The starting design is a 74-residue minibinder directed at a GNAT family acetyltransferase from Bacteroidota.

Target sequence, possibly a single domain of the protein: MNFKEFPQLTTSRLCLRKLEESDWECVSFLRSDKTVNHFVQRPNADTKEKAIQFIENINLKFKSNQILYWCISLENEQRMIGSICLWNFSEDRKTAEIGYDLDPDFQNNGIMDESMKVVLSFGFSHLGLKKVEAFTHSKNDNSIKLLRRNKFRLKEGRIDKDNLEIIIFEVDRPAMVQG

Starting design: MKIRLKDGREVDDELKLKNGNTIVAEAVGTFIDEDGKEMLPAQAEKYYDKDGNLLAEDAFAYIDLSDLDEESLQ

Modelled complex:
């Protein structure tokens, strides 16, 4: 799979677009804010230079088919408010991991649920994925509710070896509707 | 819920296809593929044939815009 152009997705109120250098302030916020990162251990990006480096690395990984990282913005607005991504593709490219974050000011408005539904449909239909996995902290109730709403089920008998509080959810490709 | 297409027309969450089938969607997106085709990735709550028989529930759809009945466009 090799995209010549970034696969932008649009919903009724959202634009899921390519991450740009002008997004560095939101990237810095999302990757450094203590509330956003309460349940996650990942490198911070608390300077402009670190945020720009993150953006450059994401775009290099896109070019090498390692990640699709969507910047989430409201329709007709430039401001990034969150992200959703498909990454960590299996060797046969039939399984991917989904990741997401959202500015707390925009939570509880169905934004991530809307984003996830369209991204999953794209992943199963256009990318030919057969399975999507999600790793989340066992105490992250909001993430767990989102995953269950989107038909993810807890993967029995698997725990992240590096963090025993991380649990793994998965969803298999459902039946596809022919047009 | 309504989604704006590339040409400015809108689509509701009840998608009527030219073959007479209907998709009742929980979410509808748009995607322009490498050939310039406007595709609608959607999560279908219900999928009905032209006679109203339920064909599927909780399914994913990937609809070519050209397969939508003009009645679904505003």
């Amino acid at each position: 799979m090799n995209f010549k152009e970034f696969p932008q997705l649009t919903t009724s109120r959202l634009c899921l677009r390519k991450l740009e250098e002008s997004d560095w302030e939101c990237v810095s916020f999302l990757r450094s804010d203590k509330t956003v990162n309460h349940f996650v251990q990942r490198p911070n990006a608390d300077t402009k230079e670190k945020a720009i480096q993150f953006i450059e690395n994401i775009n290099l990984k896109f070019k090498s088919n390692q990640i699709l990282y969507w910047c989430i913005s409201l329709e007709n607005e430039q401001r990034m408010i969150g992200s959703i991504c498909l990454w960590n593709f299996s060797e046969d490219r039939k399984t991917a991991e989904i990741g997401y974050d959202l500015d707390p000011d925009f939570q509880n408005n169905g934004i991530m649920d809307e984003s996830m539904k369209v991204v999953l449909s794209f992943g199963f239909s256009h990318l030919g994925l057969k399975k999507v996995e999600a790793f989340t902290h066992s105490k992250n109730d909001n993430s767990i509710k989102l995953l269950r709403r989107n038909k993810f089920r807890l993967k029995e008998g698997r725990i992240d070896k590096d963090n025993l509080e991380i649990i793994i959810f998965e969803v298999d490709r459902p039946a596809m509707v022919q047009g | 819920m309504k989604i704006r297409l590339k040409d400015g027309r809108e689509v509701d969450d009840e998608l009527k296809l030219k073959n007479g089938n209907t998709i009742v969607a929980e979410a509808v997106g748009t995607f322009i593929d490498e050939d310039g085709k406007e595709m609608l990735p959607a999560q279908a709550e219900k999928y009905y044939d032209k006679d109203g028989n339920l064909l599927a529930e909780d399914a994913f759809a990937y609809i070519d815009l050209s397969d939508l009945d003009e009645e679904s466009l505003q």

All structures and outcomes here reflect how a structure prediction model sees the interface, and none comes from an experiment.

The binder lays its strands against a target helix that includes Lys117 through His126. Binder Glu26, Ala27 and Gln43 meet target Lys117, the backbones of binder Ala42 and Ala61 hydrogen-bond to target Ser121, and binder Tyr62 rests against target Ser125 and His126. On one flank, binder Thr30 pairs its backbone with target Thr10, and binder Phe31 sits among target Pro7, Leu9, Phe122 and His126. On the other, binder Phe60 pairs its backbone with Ala175 and Val177 in the target's C-terminal tail.

Each design is made from the parent, the best binder up to that point, and compared with it.

## Design 1: Ala59Gly

Ala59Gly is predicted to be strongly deleterious. The parent's Ala59 only grazes target Ala175 and Val177, yet the glycine variant cannot be placed reliably on the target. Glycine is flexible and a poor strand former, so it may loosen the strand that pairs with the target's tail.

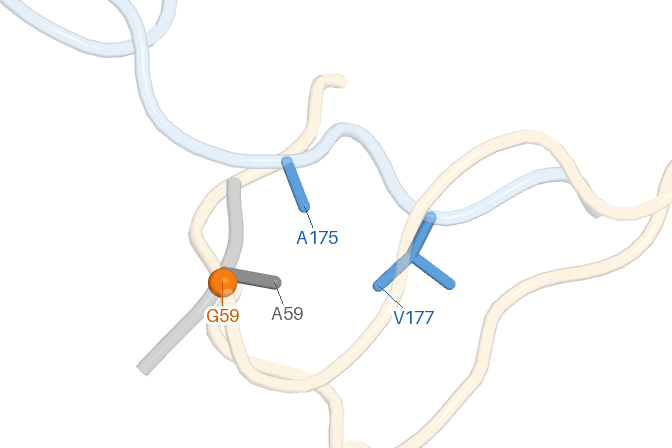
Ala59Gly laid onto the parent's pose, with the old side chain in gray, the new residue in orange, and target Ala175 and Val177 in blue. Only one of the repeated predictions is pictured each time, with dashes for its possible hydrogen bonds; the text follows the consensus of the predictions, so the two can differ.

## Design 2: Glu26Tyr and Asp58Ile

Together, Glu26Tyr and Asp58Ile are predicted to be highly deleterious. In the parent, strand residue Glu26 lies against target Lys117, and loop residue Asp58 brushes target Lys151 and Pro174. The variant has no well-defined bound arrangement. Each change removes a negative charge near a lysine, a plausible cost, but their effects cannot be separated here.

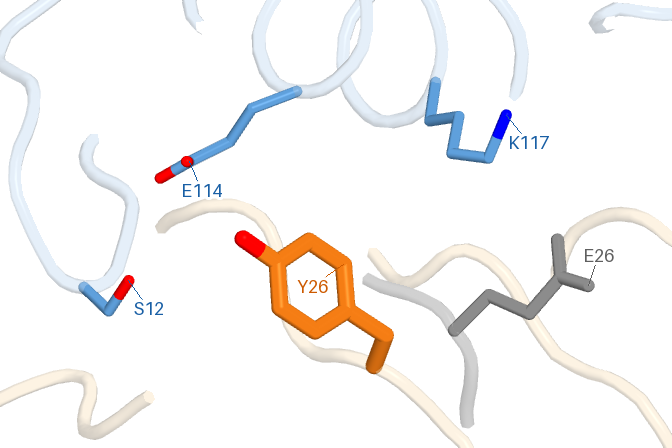
Glu26Tyr laid onto the parent's pose, with target Ser12, Glu114 and Lys117.

## Design 3: Ala42Gln and Ala61Leu

The combination of Ala42Gln and Ala61Leu is predicted to be deleterious. Both alanines sit in strands and hydrogen-bond through their backbones to target Ser121. With the replacements, the binder's placement becomes uncertain. Larger side chains may hold the strands too far from the helix, though either change could be responsible.

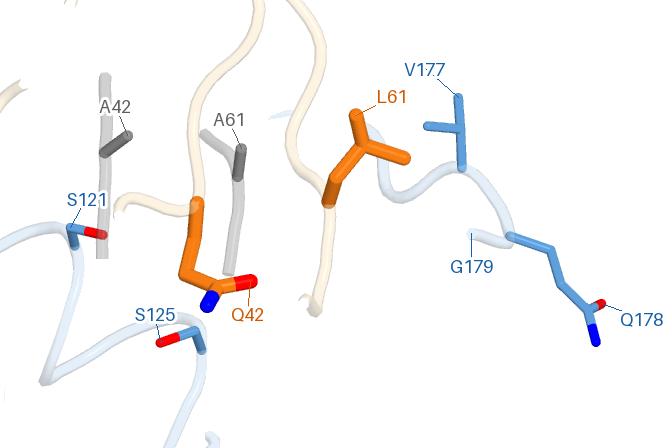
Ala42Gln and Ala61Leu, with target Ser121, Ser125 and Val177 to Gly179.

## Design 4: Val28Asn

A large deleterious effect is predicted for Val28Asn. The parent's Val28, in a strand, lightly contacts target Thr10, Thr11, Ser12 and Val118, whereas the variant yields no dependable complex. Asparagine is polar and less suited to strands than the β-branched valine, and either property could matter.

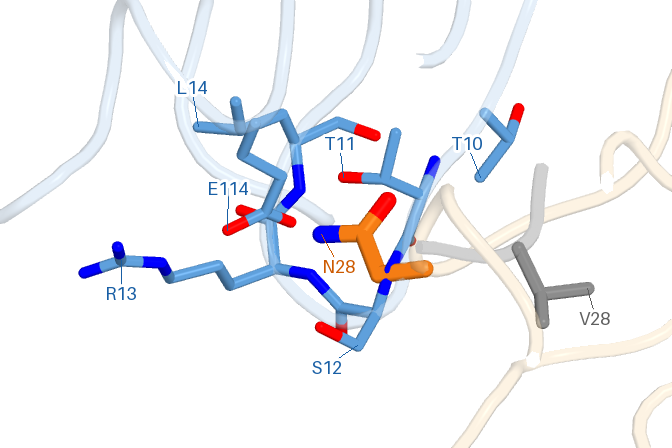
Val28Asn laid onto the parent's pose, with target Thr10 to Leu14 and Glu114.

## Design 5: Val28Ile

Val28Ile is predicted to be beneficial, and this design becomes the parent. Isoleucine keeps the same light contacts as valine, while binder Glu26 gains a salt bridge to target Lys117. Set beside the asparagine result, this suggests a preference for a hydrophobic, β-branched residue. The extra carbon may help settle the strand, since it reaches no new target residue.

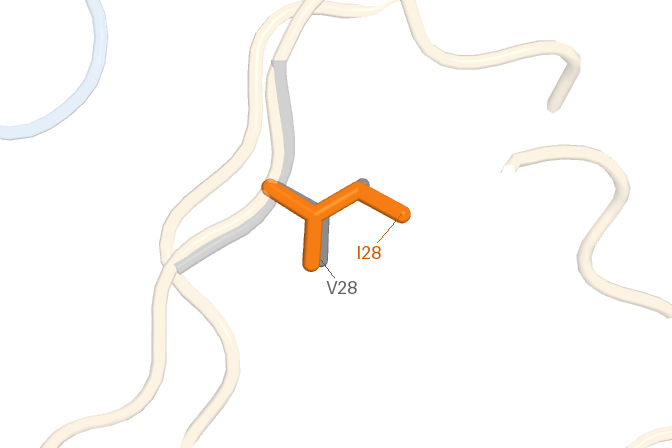
Val28Ile, with no target residue close enough to be drawn.

## Design 6: Gln43Ile and Phe60Ile

Gln43Ile with Phe60Ile is predicted to be strongly beneficial, and both changes pass into the new parent. Binder Ile43 stays against target Lys117 but cannot make the glutamine's hydrogen bond to that residue's backbone. Binder Ile60 gives up target Leu120 while keeping Ser121, Phe124, Pro174, Met176 and the backbone pairing with the tail. Binder Pro41 also gains contact with target Phe122. Both changes put a strand-favoring residue into a strand, and this design alone cannot apportion the gain.

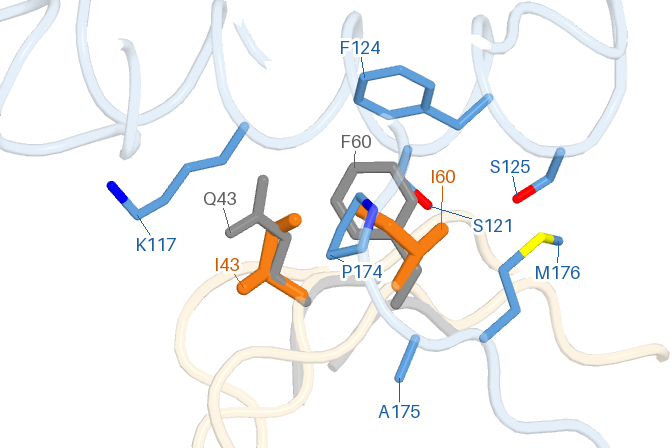
Gln43Ile and Phe60Ile, with target residues including Lys117, Ser121, Phe124, Pro174 and Met176.

## Design 7: Asn19Gln

The change Asn19Gln is predicted to be severely deleterious. Asn19 lies in a binder loop at the edge of target Gln178 and Gly179, and with glutamine the binder's position is unresolved. Such marginal contacts do not explain the loss. Asparagine may support a turn geometry that glutamine adopts less readily.

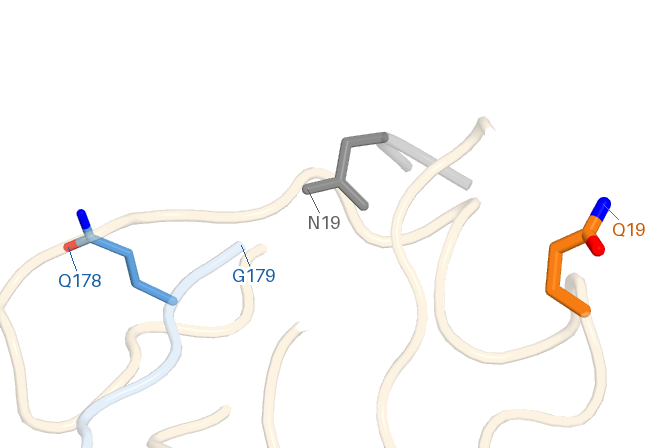
Asn19Gln laid onto the parent's pose, with target Gln178 and Gly179.

## Design 8: Asn19Gln and Tyr47Asn

Pairing Asn19Gln with Tyr47Asn is predicted to be strongly deleterious. The parent's strand residue Tyr47 leans on target Val177 and hydrogen-bonds to the backbone of target Gln178, contacts a short asparagine would probably struggle to keep. No reliable complex emerges. Because Asn19Gln alone already carries a large penalty, the cost of losing the tyrosine is unknown.

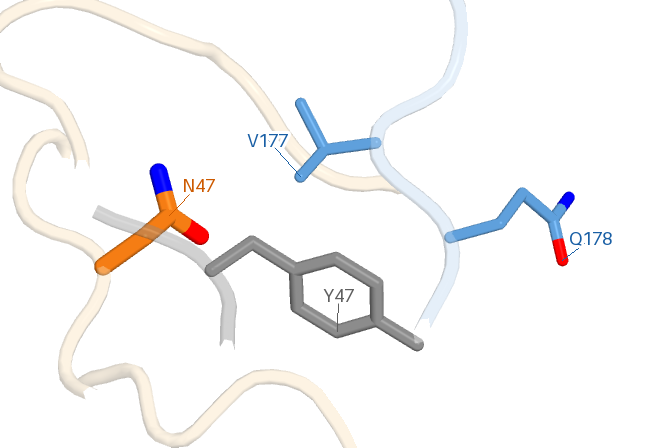
Tyr47Asn, with target Val177 and Gln178.

## Design 9: Ile43Gln

The reversion Ile43Gln is predicted to be beneficial and is carried forward. Glutamine keeps the contact with target Lys117 and restores the hydrogen bond to its backbone, which seems to outweigh a lost contact between binder Asp58 and target Lys151. The new parent differs from design 5 only by Phe60Ile, so that change accounts for the gain in design 6.

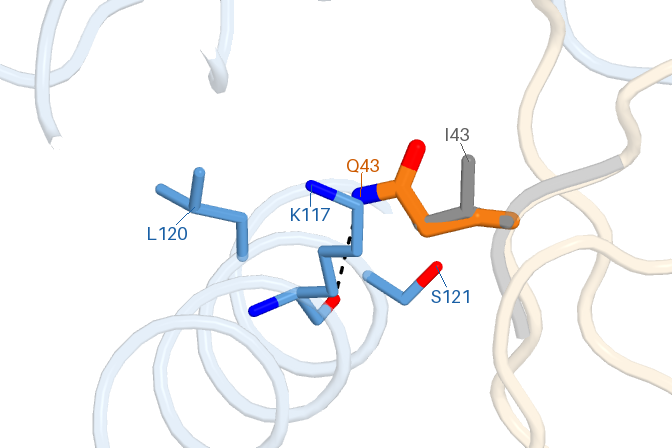
Ile43Gln, with target Lys117, Leu120 and Ser121.

## Design 10: Leu17Asp and Ile60Phe

For Leu17Asp with Ile60Phe, the predicted effect is highly deleterious. The parent's strand residue Leu17 touches target Gly179, and its Ile60 fits against target Phe124, Arg173, Pro174 and Met176. The variant cannot be positioned with confidence. Restoring phenylalanine undoes a favorable change, and a charge at a hydrophobic strand position may add to the cost, although its share is not isolated.

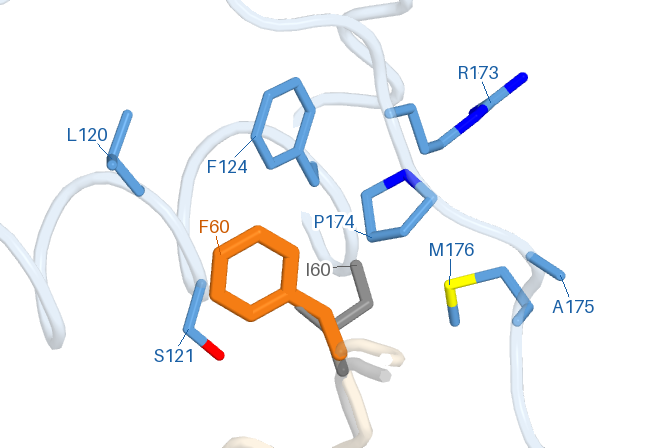
Ile60Phe, with target Leu120, Ser121, Phe124 and Arg173 to Met176.

## Design 11: Tyr62Thr

Tyr62Thr is predicted to be deleterious. From its strand, the tyrosine covers target Ser125 and His126 and hydrogen-bonds to the histidine, whereas threonine offers only a hydrogen bond to the serine. Other contacts shift, including a new hydrogen bond from binder Glu34 to target His126, but these apparently do not replace the ring and its hydroxyl.

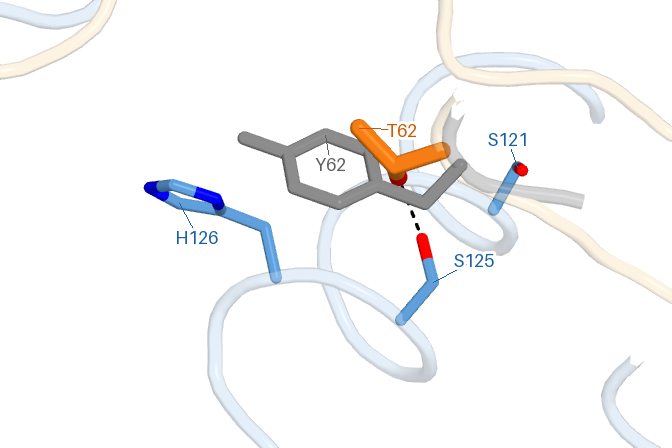
Tyr62Thr, with target Ser121, Ser125 and His126.

## Design 12: Thr30Pro

Thr30Pro is predicted to be roughly neutral, and the parent is retained. The backbone pairing with target Thr10 survives, presumably through the carbonyl, since proline has no amide hydrogen. The threonine's additional hydrogen bond to that residue disappears and seems dispensable. Elsewhere, binder Ile60 gains contact with target Ser121, while binder Leu17, Phe31 and Ala42 lose their links to target Gly179, Pro7 and Ser121, respectively.

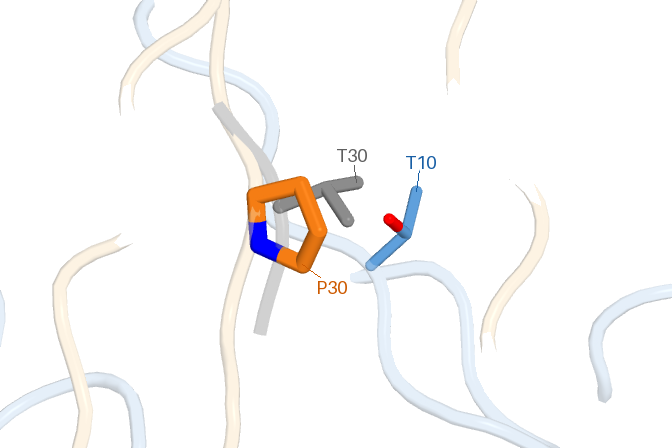
Thr30Pro, with target Thr10.

## Design 13: Thr30Ala and Tyr62Phe

Made together, Thr30Ala and Tyr62Phe are predicted to be deleterious. Binder Ala30 keeps the backbone pairing with target Thr10, and binder Phe62 still lies against target Ser125 and His126, but each loses its side-chain hydrogen bond. The tolerance of proline at position 30 points to the tyrosine hydroxyl as the likelier cause, though neither change is tested alone.

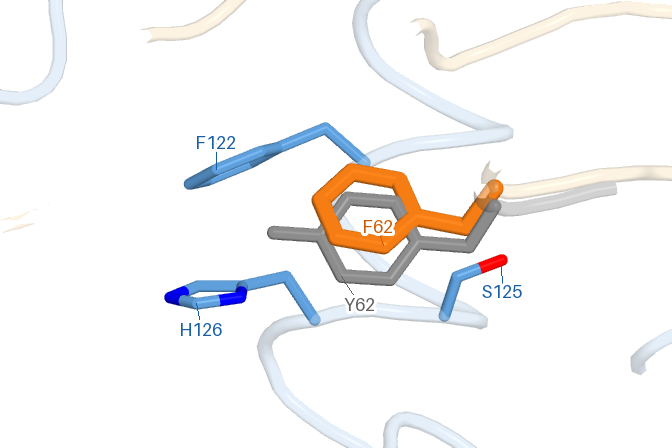
Tyr62Phe, with target Phe122, Ser125 and His126.

## Design 14: Ala42Gln

On its own, Ala42Gln is predicted to be strongly deleterious. The backbone hydrogen bond to target Ser121 gives way to a glancing contact, and binder Thr30, Phe31 and Ala59 lose interactions on both flanks. Design 12 loses the same bond without a penalty, so the likelier problem is a bulky side chain disturbing the close fit against the helix.

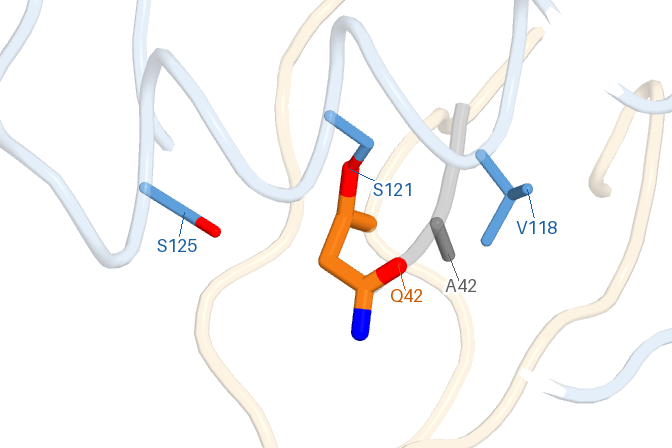
Ala42Gln, with target Val118, Ser121 and Ser125.

## Design 15: Asp58Met

The prediction for Asp58Met is severely deleterious. Aspartate only skims target Lys151 and Pro174, whereas methionine lies along target Ala175, Met176 and Val177, and binder Pro41 loses target Phe122. The added hydrophobic contact does not explain the outcome. Aspartate may shape the binder loop or complement the nearby lysine, which would also fit design 2.

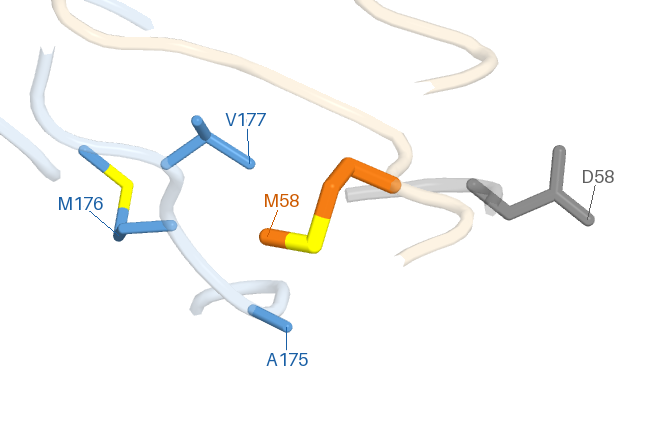
Asp58Met, with the parent laid onto the variant's pose beside target Ala175, Met176 and Val177.

## Design 16: Pro41His

Pro41His is predicted to be highly deleterious. In its strand, proline nestles against target Ser121 and Phe122. Histidine adds a hydrogen bond to the serine but loses the phenylalanine. Binder Glu26 and Ala27 also leave target Lys117 as binder Ile28 moves against it, suggesting that the larger, polar ring shifts the binder on the helix.

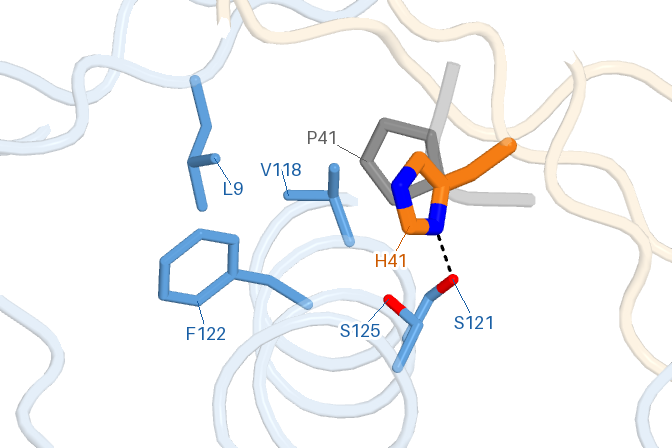
Pro41His, with target Leu9, Val118, Ser121, Phe122 and Ser125.

## Design 17: Ile60Leu

A deleterious effect is predicted for Ile60Leu. Leucine keeps the backbone pairing and the contacts with target Pro174 and Met176, but trades target Phe124 and Arg173 for Ser121. Contacts around target Lys117 rearrange much as in design 16. Phenylalanine also reaches target Phe124, so isoleucine's advantage over both alternatives may lie in its β-branched shape, which suits a strand.

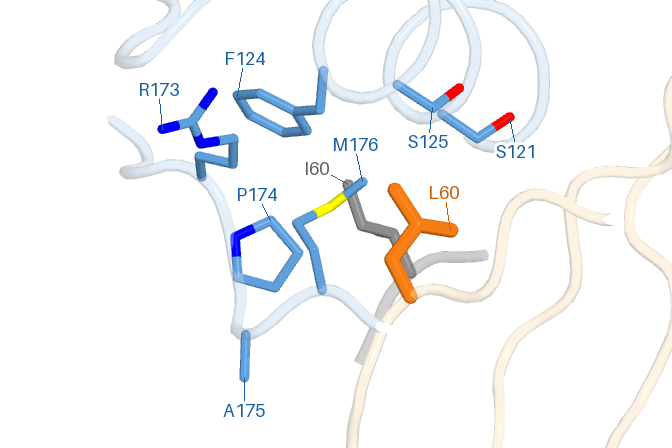
Ile60Leu, with target Ser121, Phe124, Ser125 and Arg173 to Met176.

## The best design and what the target favors

Design 9 is the best overall. It differs from the start by Val28Ile and Phe60Ile, which together are predicted to be strongly beneficial, and its interface is modelled with confidence.

Final sequence: MKIRLKDGREVDDELKLKNGNTIVAEAIGTFIDEDGKEMLPAQAEKYYDKDGNLLAEDAIAYIDLSDLDEESLQ

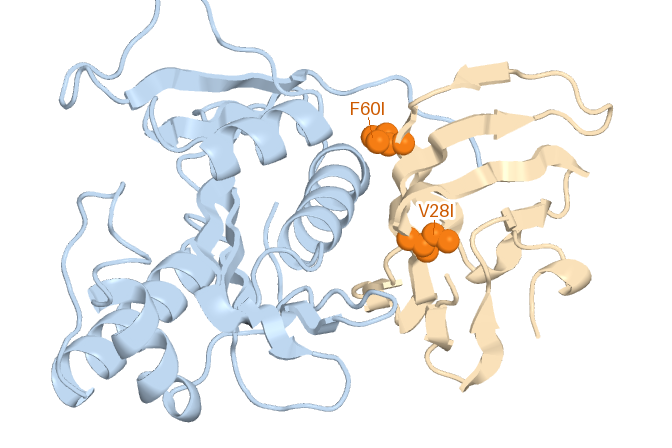
The final complex, with the target in pale blue, the binder in pale orange, and the side chains changed by Val28Ile and Phe60Ile as orange spheres.

The predictions favor a binder whose strands sit close to the target helix and pair with target backbone on both sides, at Thr10 and at Ala175 and Val177. Isoleucine is the preferred residue among those tried at binder position 60, between target Phe124 and the tail, and at binder position 28. Against the helix, the favored binder residues are compact Pro41 and Ala42, with Gln43 hydrogen-bonding to the backbone of target Lys117 and Tyr62 to target His126. Binder Glu26, Phe31 and Tyr47 also carry contacts, though none is tested alone, and position 30 tolerates proline with its backbone pairing intact.

The predictions disfavor bulk at binder positions 41 and 42, asparagine at 28, glycine at 59, phenylalanine or leucine at 60, and threonine at 62. They also favor keeping the binder's loop residues Asn19 and Asp58, which make little contact with the target yet are costly to replace in every design that changes them.